# Side-chain swaps in a nanobody against PAI 1

The nanobody covered a surface of strands, helices and loops on protease synthase and sporulation negative regulatory protein PAI 1, from Bacteroidota. This surface mixed aromatic and aliphatic side chains with charged groups and accessible backbone. All structures and binding changes described here were computational predictions, not laboratory observations.

Target sequence: MAELCHDESEFYFAVLENNVIGYLKINTGQAQTENQSLQALEIERIYVLQEFHGRKVGQLLFEKALALAQKKAVSFIWLGVWEKNSRAINFYRKNGFVAFDKHIFQLGDDKQIDIMMKKTIQLQHG

Starting nanobody: EVQLVESGGGLVQAGGSLRLFCAASGFTYGNPLDAWLRQAPGKRREWVALIPSDGRTYYADSVKDRFTISRDNAKNTVSLQMNSLKPEDTAIYFCARMFELFLQLWGQGTQVTVSS

Predicted structure:
Amino acid sequence: MAELCHDESEFYFAVLENNVIGYLKINTGQAQTENQSLQALEIERIYVLQEFHGRKVGQLLFEKALALAQKKAVSFIWLGVWEKNSRAINFYRKNGFVAFDKHIFQLGDDKQIDIMMKKTIQLQHG
Amino acid sequence: EVQLVESGGGLVQAGGSLRLFCAASGFTYGNPLDAWLRQAPGKRREWVALIPSDGRTYYADSVKDRFTISRDNAKNTVSLQMNSLKPEDTAIYFCARMFELFLQLWGQGTQVTVSS
Repeated sequence: MAELCHDESEFYFAVLENNVIGYLKINTGQAQTENQSLQALEIERIYVLQEFHGRKVGQLLFEKALALAQKKAVSFIWLGVWEKNSRAINFYRKNGFVAFDKHIFQLGDDKQIDIMMKKTIQLQHG
Repeated sequence: EVQLVESGGGLVQAGGSLRLFCAASGFTYGNPLDAWLRQAPGKRREWVALIPSDGRTYYADSVKDRFTISRDNAKNTVSLQMNSLKPEDTAIYFCARMFELFLQLWGQGTQVTVSS
């Protein structure tokens, strides 16, 4: 099934039969791509190789991110997702994310809109 | 519209080197991950190298220390330098630009053939 590897500015891989089929990148602290909170975890990207769509690889990678958020005792997970990436937006909404902002990026003459989404993490006392 | 155009494939002798290029046209949203994958005859497509937006590089164990992925943001290109080539590196090589979860763009692939 899947295997995840840890690294600083942390990358994790989903592996099937010695082949990488997906990956997760998270950022915390000052590695986050936008100024949010030091008590937050950013999912910078989850990718799933096209042949493995619909096989819960994305969910596995998200569950890894959630476990890391709990281990790091962050208050919320956040991400930005292109407004036209409706499949990803639906995926995150089903996982308890809610939209809270829109960020506009000017790329040359092109204007792109990210939907900013977050999921609050209930902290464990310890 | 974003398109990926690959070049640089061909026939090379074992021990030789080859450089693949992937030109991306148009603007893309966000911080995509760029990757090279390959598919040998009769095998699944496998991950070769990737370069996320932060510029770090990662490689499959089979090509580590022989292949180098790089990205030129000014030219909107991604390249794969392949050194010390072996016959088992023979495959169709694909570049991909990956966006959140399920949104991906693929090139058509370029054949690399390594002869002994």

Numbering runs sequentially along each chain, without an antibody scheme. Each mutant was made from, and compared with, the best design so far, called the working design.

## P52V and L103Q

With P52V in CDR2 and L103Q in CDR3, predicted affinity decreased. P52 had only grazed target Y23, whereas L103 had packed against target W82 and N85. The mutant could not be placed reliably, and neither swap could be blamed individually.

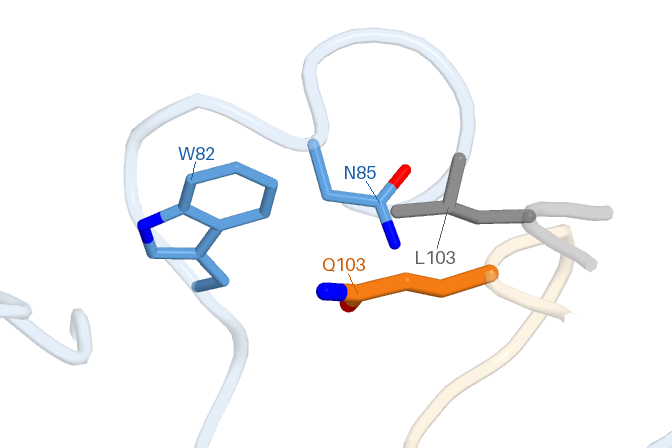
L103Q beside target W82 and N85, with the old side chain gray, the new one orange and target residues blue. Dashes in these pictures mark polar contacts in a single prediction; the discussion ignores those that don't recur across predictions.

## R56E

R56E in CDR2 left computed binding about level, and was not kept. The arginine had rested against target F11. The glutamate's position was uncertain, but a positive charge seemed dispensable here.

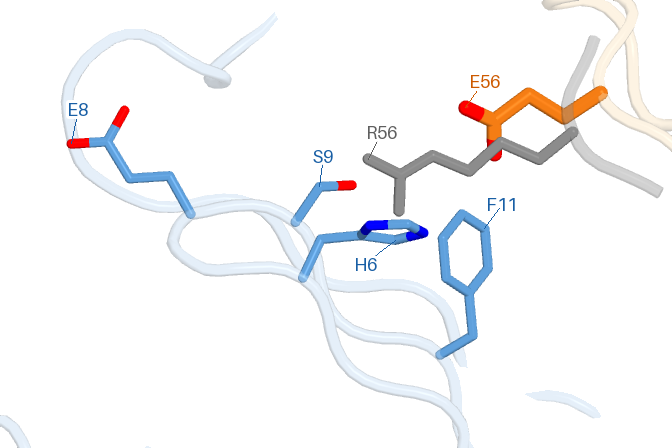
R56E with target H6, E8, S9 and F11.

## F102V

The CDR3 mutant F102V underperformed in silico. The phenyl ring had lain against target H53, R87 and F91. No dependable pose emerged, but valine was probably too short to span those neighbours.

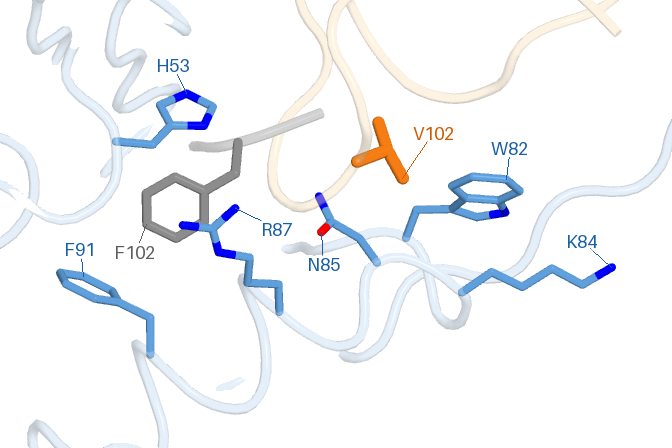
F102V, laid onto the earlier design's pose, near target H53, R87 and F91.

## R56E and E100Q

Pairing R56E with E100Q in CDR3 improved the modelled interface, and this became the working design. Like the glutamate, Q100 packed against target V81 and Y92 and hydrogen-bonded to Y92 and, through backbone, to N85. It added a hydrogen bond to the backbone of target G80, plausibly because an amide can donate where a carboxylate cannot.

E56 hardly touched target F11, and R56E alone had made little difference, which pointed to E100Q as the main contributor. Elsewhere, binder D54 gained a salt bridge to target R45, while binder Y29 lost hold of target D114.

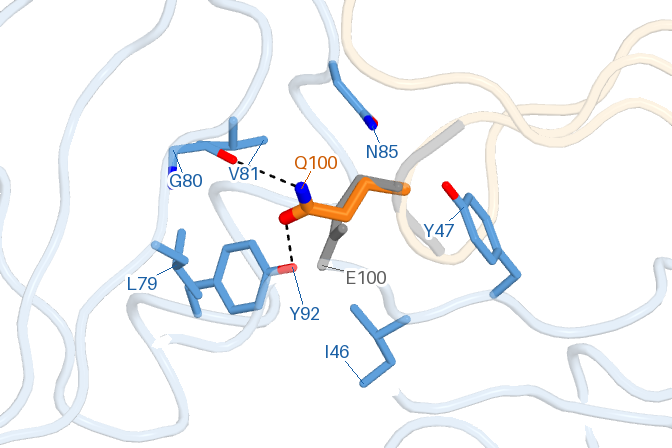
E100Q among target G80, V81, N85 and Y92.

## D54Y and M98Q

Predicted affinity barely moved with D54Y in CDR2 and M98Q in CDR3, so neither was retained. D54 had formed salt bridges with target K25 and R45 but sat near the like-charged E44; tyrosine merely brushed K25 and E44. Q98 preserved methionine's packing on target Y47 and added a backbone hydrogen bond to target R45. Gains and losses may have cancelled.

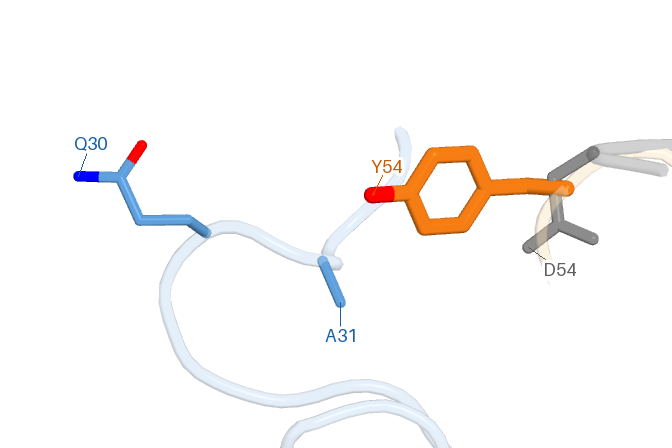
D54Y, with the old binder laid onto the new pose, near target Q30 and A31.

## Q100F

Computed binding went down sharply with Q100F. The glutamine had hydrogen-bonded to target G80 and Y92, which a phenyl ring cannot do. Extra bulk may also have hurt, though the mutant's placement was too uncertain to tell.

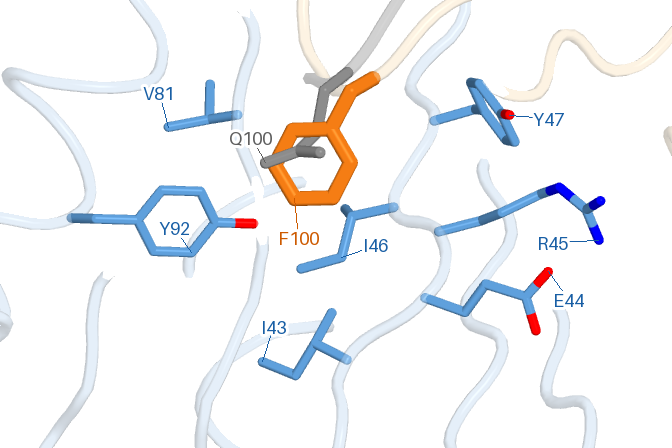
Q100F with target I46, Y47, V81 and Y92.

## G30L and F102E

The mutant combining G30L in CDR1 with F102E was expected to be a much weaker binder. G30 had made a backbone hydrogen bond to target Q112, and F102 had packed on target H53, R87 and F91. Leucine could have crowded the loop, and glutamate removed a hydrophobic ring. With no trustworthy pose or separate tests, their shares remained unknown.

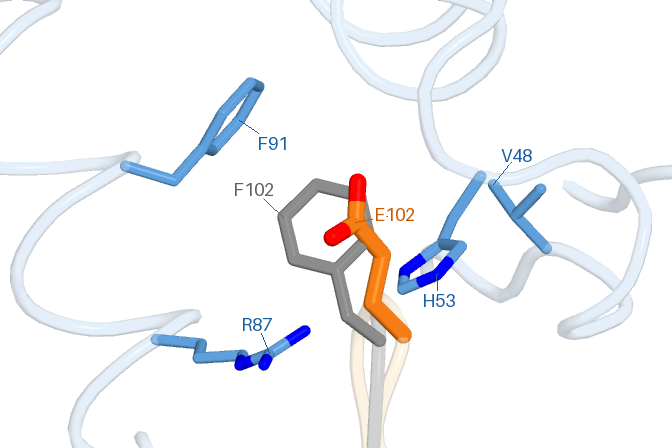
F102E near target V48, H53, R87 and F91.

## Q104L

Q104L in CDR3 made the modelled interface deteriorate badly. Glutamine had hydrogen-bonded to the backbone of target V48 and Q50 while packing on L49 and Q50. The new arrangement was unresolved, but leucine would probably have left those backbone groups without a partner.

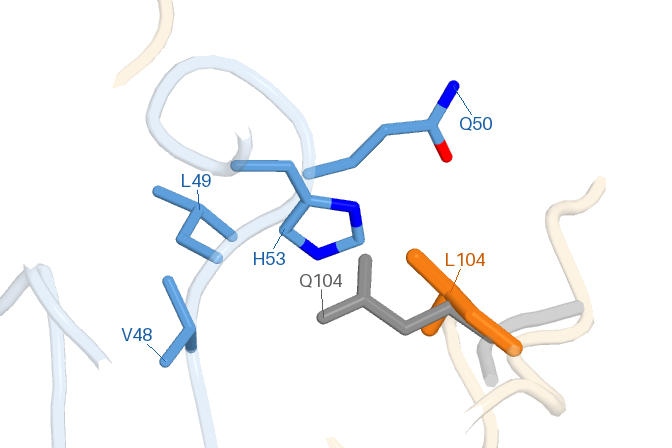
Q104L, laid onto the earlier design's pose, beside target V48, L49, Q50 and H53.

## M98R

M98R underperformed by a wide margin in silico and gave no convincing pose. Methionine had packed on target Y47. Since neutral glutamine had been tolerated alongside D54Y, arginine's charge or length was a likelier problem than polarity alone.

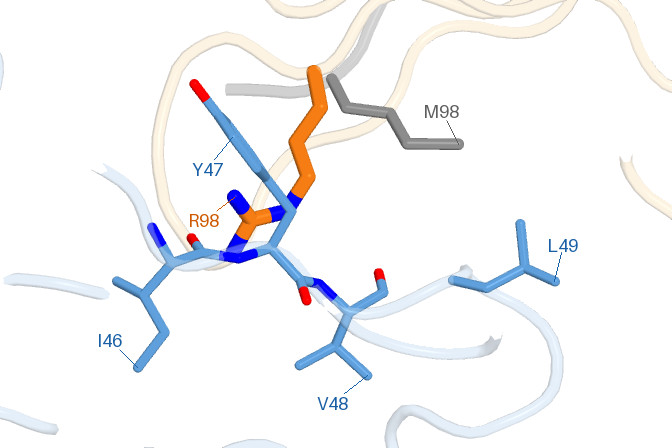
M98R, laid onto the earlier design's pose, beside target I46, Y47, V48 and L49.

## P52L

The modelled interface was about as good with P52L as without, and proline stayed. Leucine traded packing on target R45 for packing on target Y23. Binder Y29 recovered its contact with target D114, but binder D54 lost its salt bridge to target R45, suggesting an even exchange.

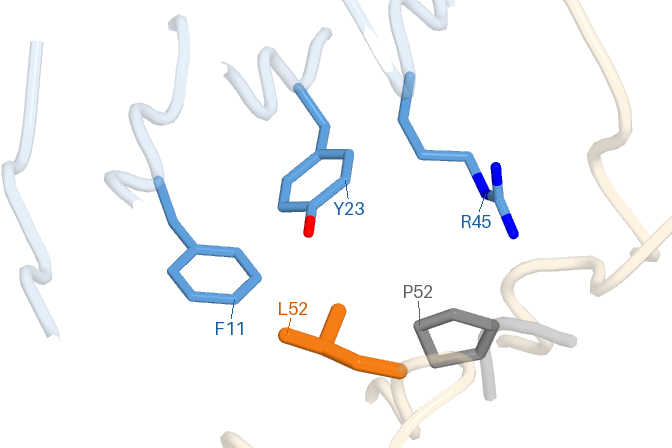
P52L with target F11, Y23 and R45.

## F99L

Predicted affinity increased with F99L in CDR3, which joined the working design. Both side chains only skimmed target Y47, so direct contacts did not explain the gain. The smaller residue may have let the loop resettle: binder F102 gained packing on target V48, while binder Q104 and W106 lost theirs on target L49.

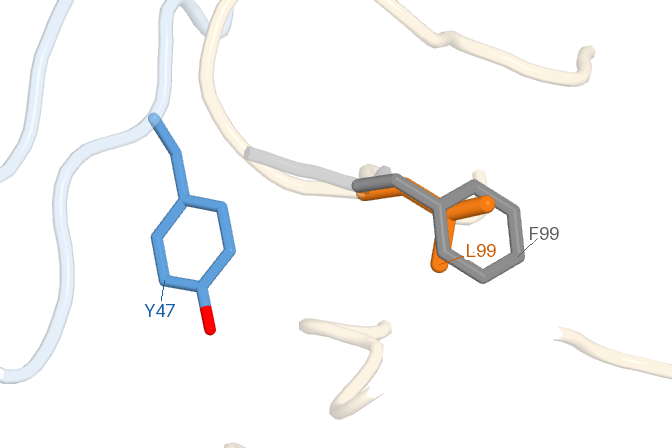
F99L next to target Y47.

## P52L and Q100E

Together, P52L and Q100E sent computed binding steeply down, leaving no reliable pose. P52 had scarcely touched target R45, and leucine there had been harmless in an earlier background. Suspicion therefore fell on Q100E, which restored a negative charge and removed the amide that bonded to the backbone of target G80.

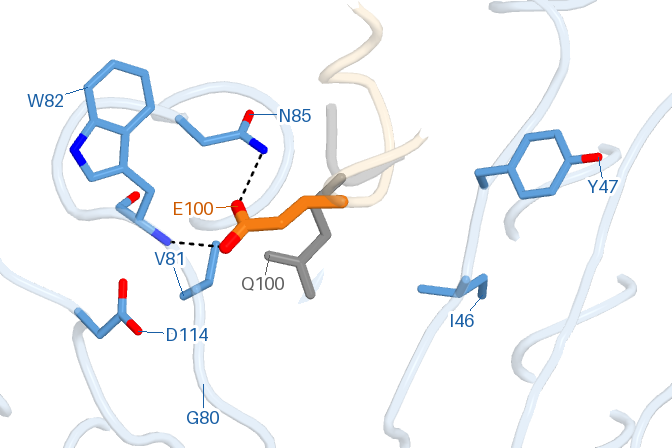
Q100E among target G80, V81, W82 and N85.

## F102N

With F102N, predicted affinity decreased markedly. The ring had by then nestled among target V48, R87, A88 and F91. Asparagine's position could not be established, but the result agreed with the valine and glutamate mutants in suggesting a need for a large hydrophobic side chain.

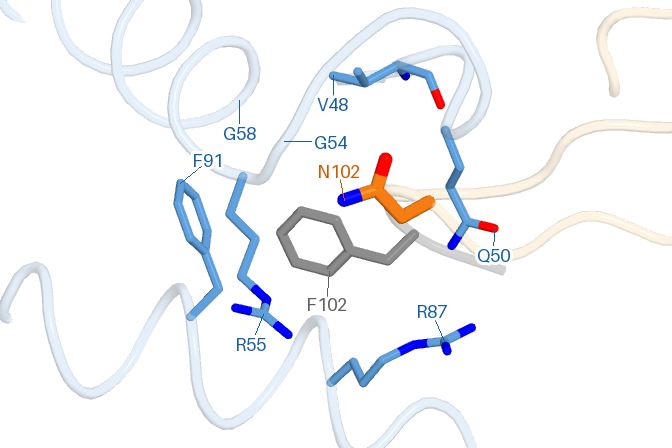
F102N near target V48, G54, R55, R87 and F91.

## L101P

The CDR3 swap L101P was expected to make a far weaker binder. L101 had paired its backbone with that of target I46 and V48, and packed against I46, A88, F91 and Y92. Proline lacks a backbone NH and leucine's reach, so it probably disrupted both interactions, although no credible pose was available to show this.

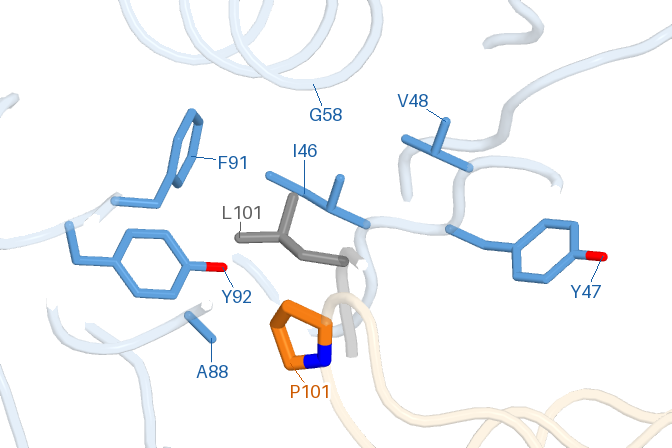
L101P among target I46, V48, A88, F91 and Y92.

## D54P and M98L

The mutant carrying D54P and M98L outperformed the working design in silico and replaced it. Proline gave up the salt bridges to target K25 and R45 but also removed a negative charge near target E44. L98 packed on target Y47 and L49, as methionine had. Nearby, binder E56 gained a hydrogen bond to target Y23, and binder P52 a backbone hydrogen bond to target R45. CDR2 may have settled more favorably, but neither swap was tested alone.

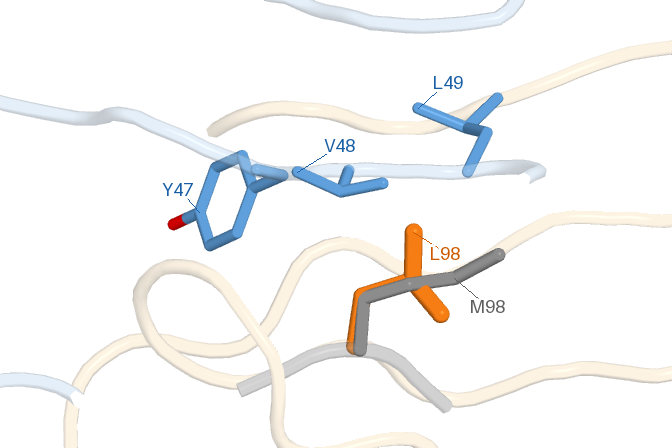
M98L beside target Y47, V48 and L49.

## L103D

Computed binding went up with L103D, and the swap was kept. Leucine's packing on target W82 and N85 gave way to a salt bridge with target R87, while binder Y29 gained packing on target L107. Charge pairing probably outweighed the lost contact, an option unavailable to the neutral glutamine tried earlier with P52V.

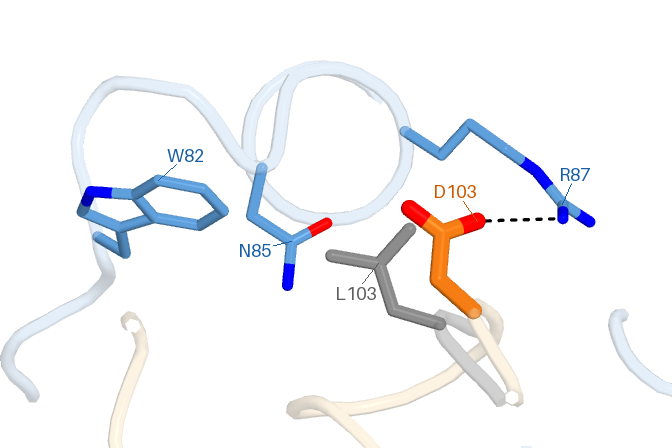
L103D with target W82, N85 and R87.

## The final design

The best design overall carried D54P, R56E, M98L, F99L, E100Q and L103D. It had a confidently modelled interface and was expected to be a much stronger binder than the starting nanobody.

Final nanobody: EVQLVESGGGLVQAGGSLRLFCAASGFTYGNPLDAWLRQAPGKRREWVALIPSPGETYYADSVKDRFTISRDNAKNTVSLQMNSLKPEDTAIYFCARLLQLFDQLWGQGTQVTVSS

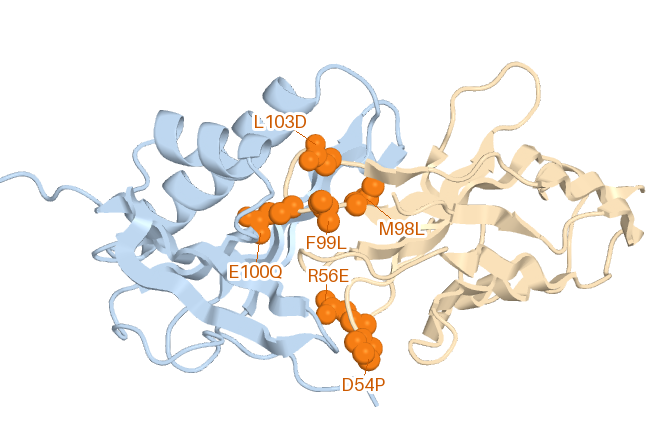
The final complex, with the target pale blue, the binder pale orange and side chains that differ from the start as orange spheres.

## What this target wants

The predictions placed CDR3 at the heart of the interface. They favored glutamine at binder positions 100 and 104, where amides could bond to target backbone at G80 and at V48 and Q50, respectively. Between them, they favored L101 for backbone pairing and hydrophobic packing, a large ring at 102 against target R87 and F91, and aspartate at 103 opposite R87. Leucine suited 99 and, alongside P54, 98.

CDR2 appeared more forgiving, with E56 ending in salt bridges to target K25 and R45. Binder Y29, L33, W47 and Y58 supplied surrounding packing but were never varied.

The predictions argued against arginine at 98, phenylalanine or probably glutamate at 100, proline at 101, small or polar residues at 102, and leucine at 104.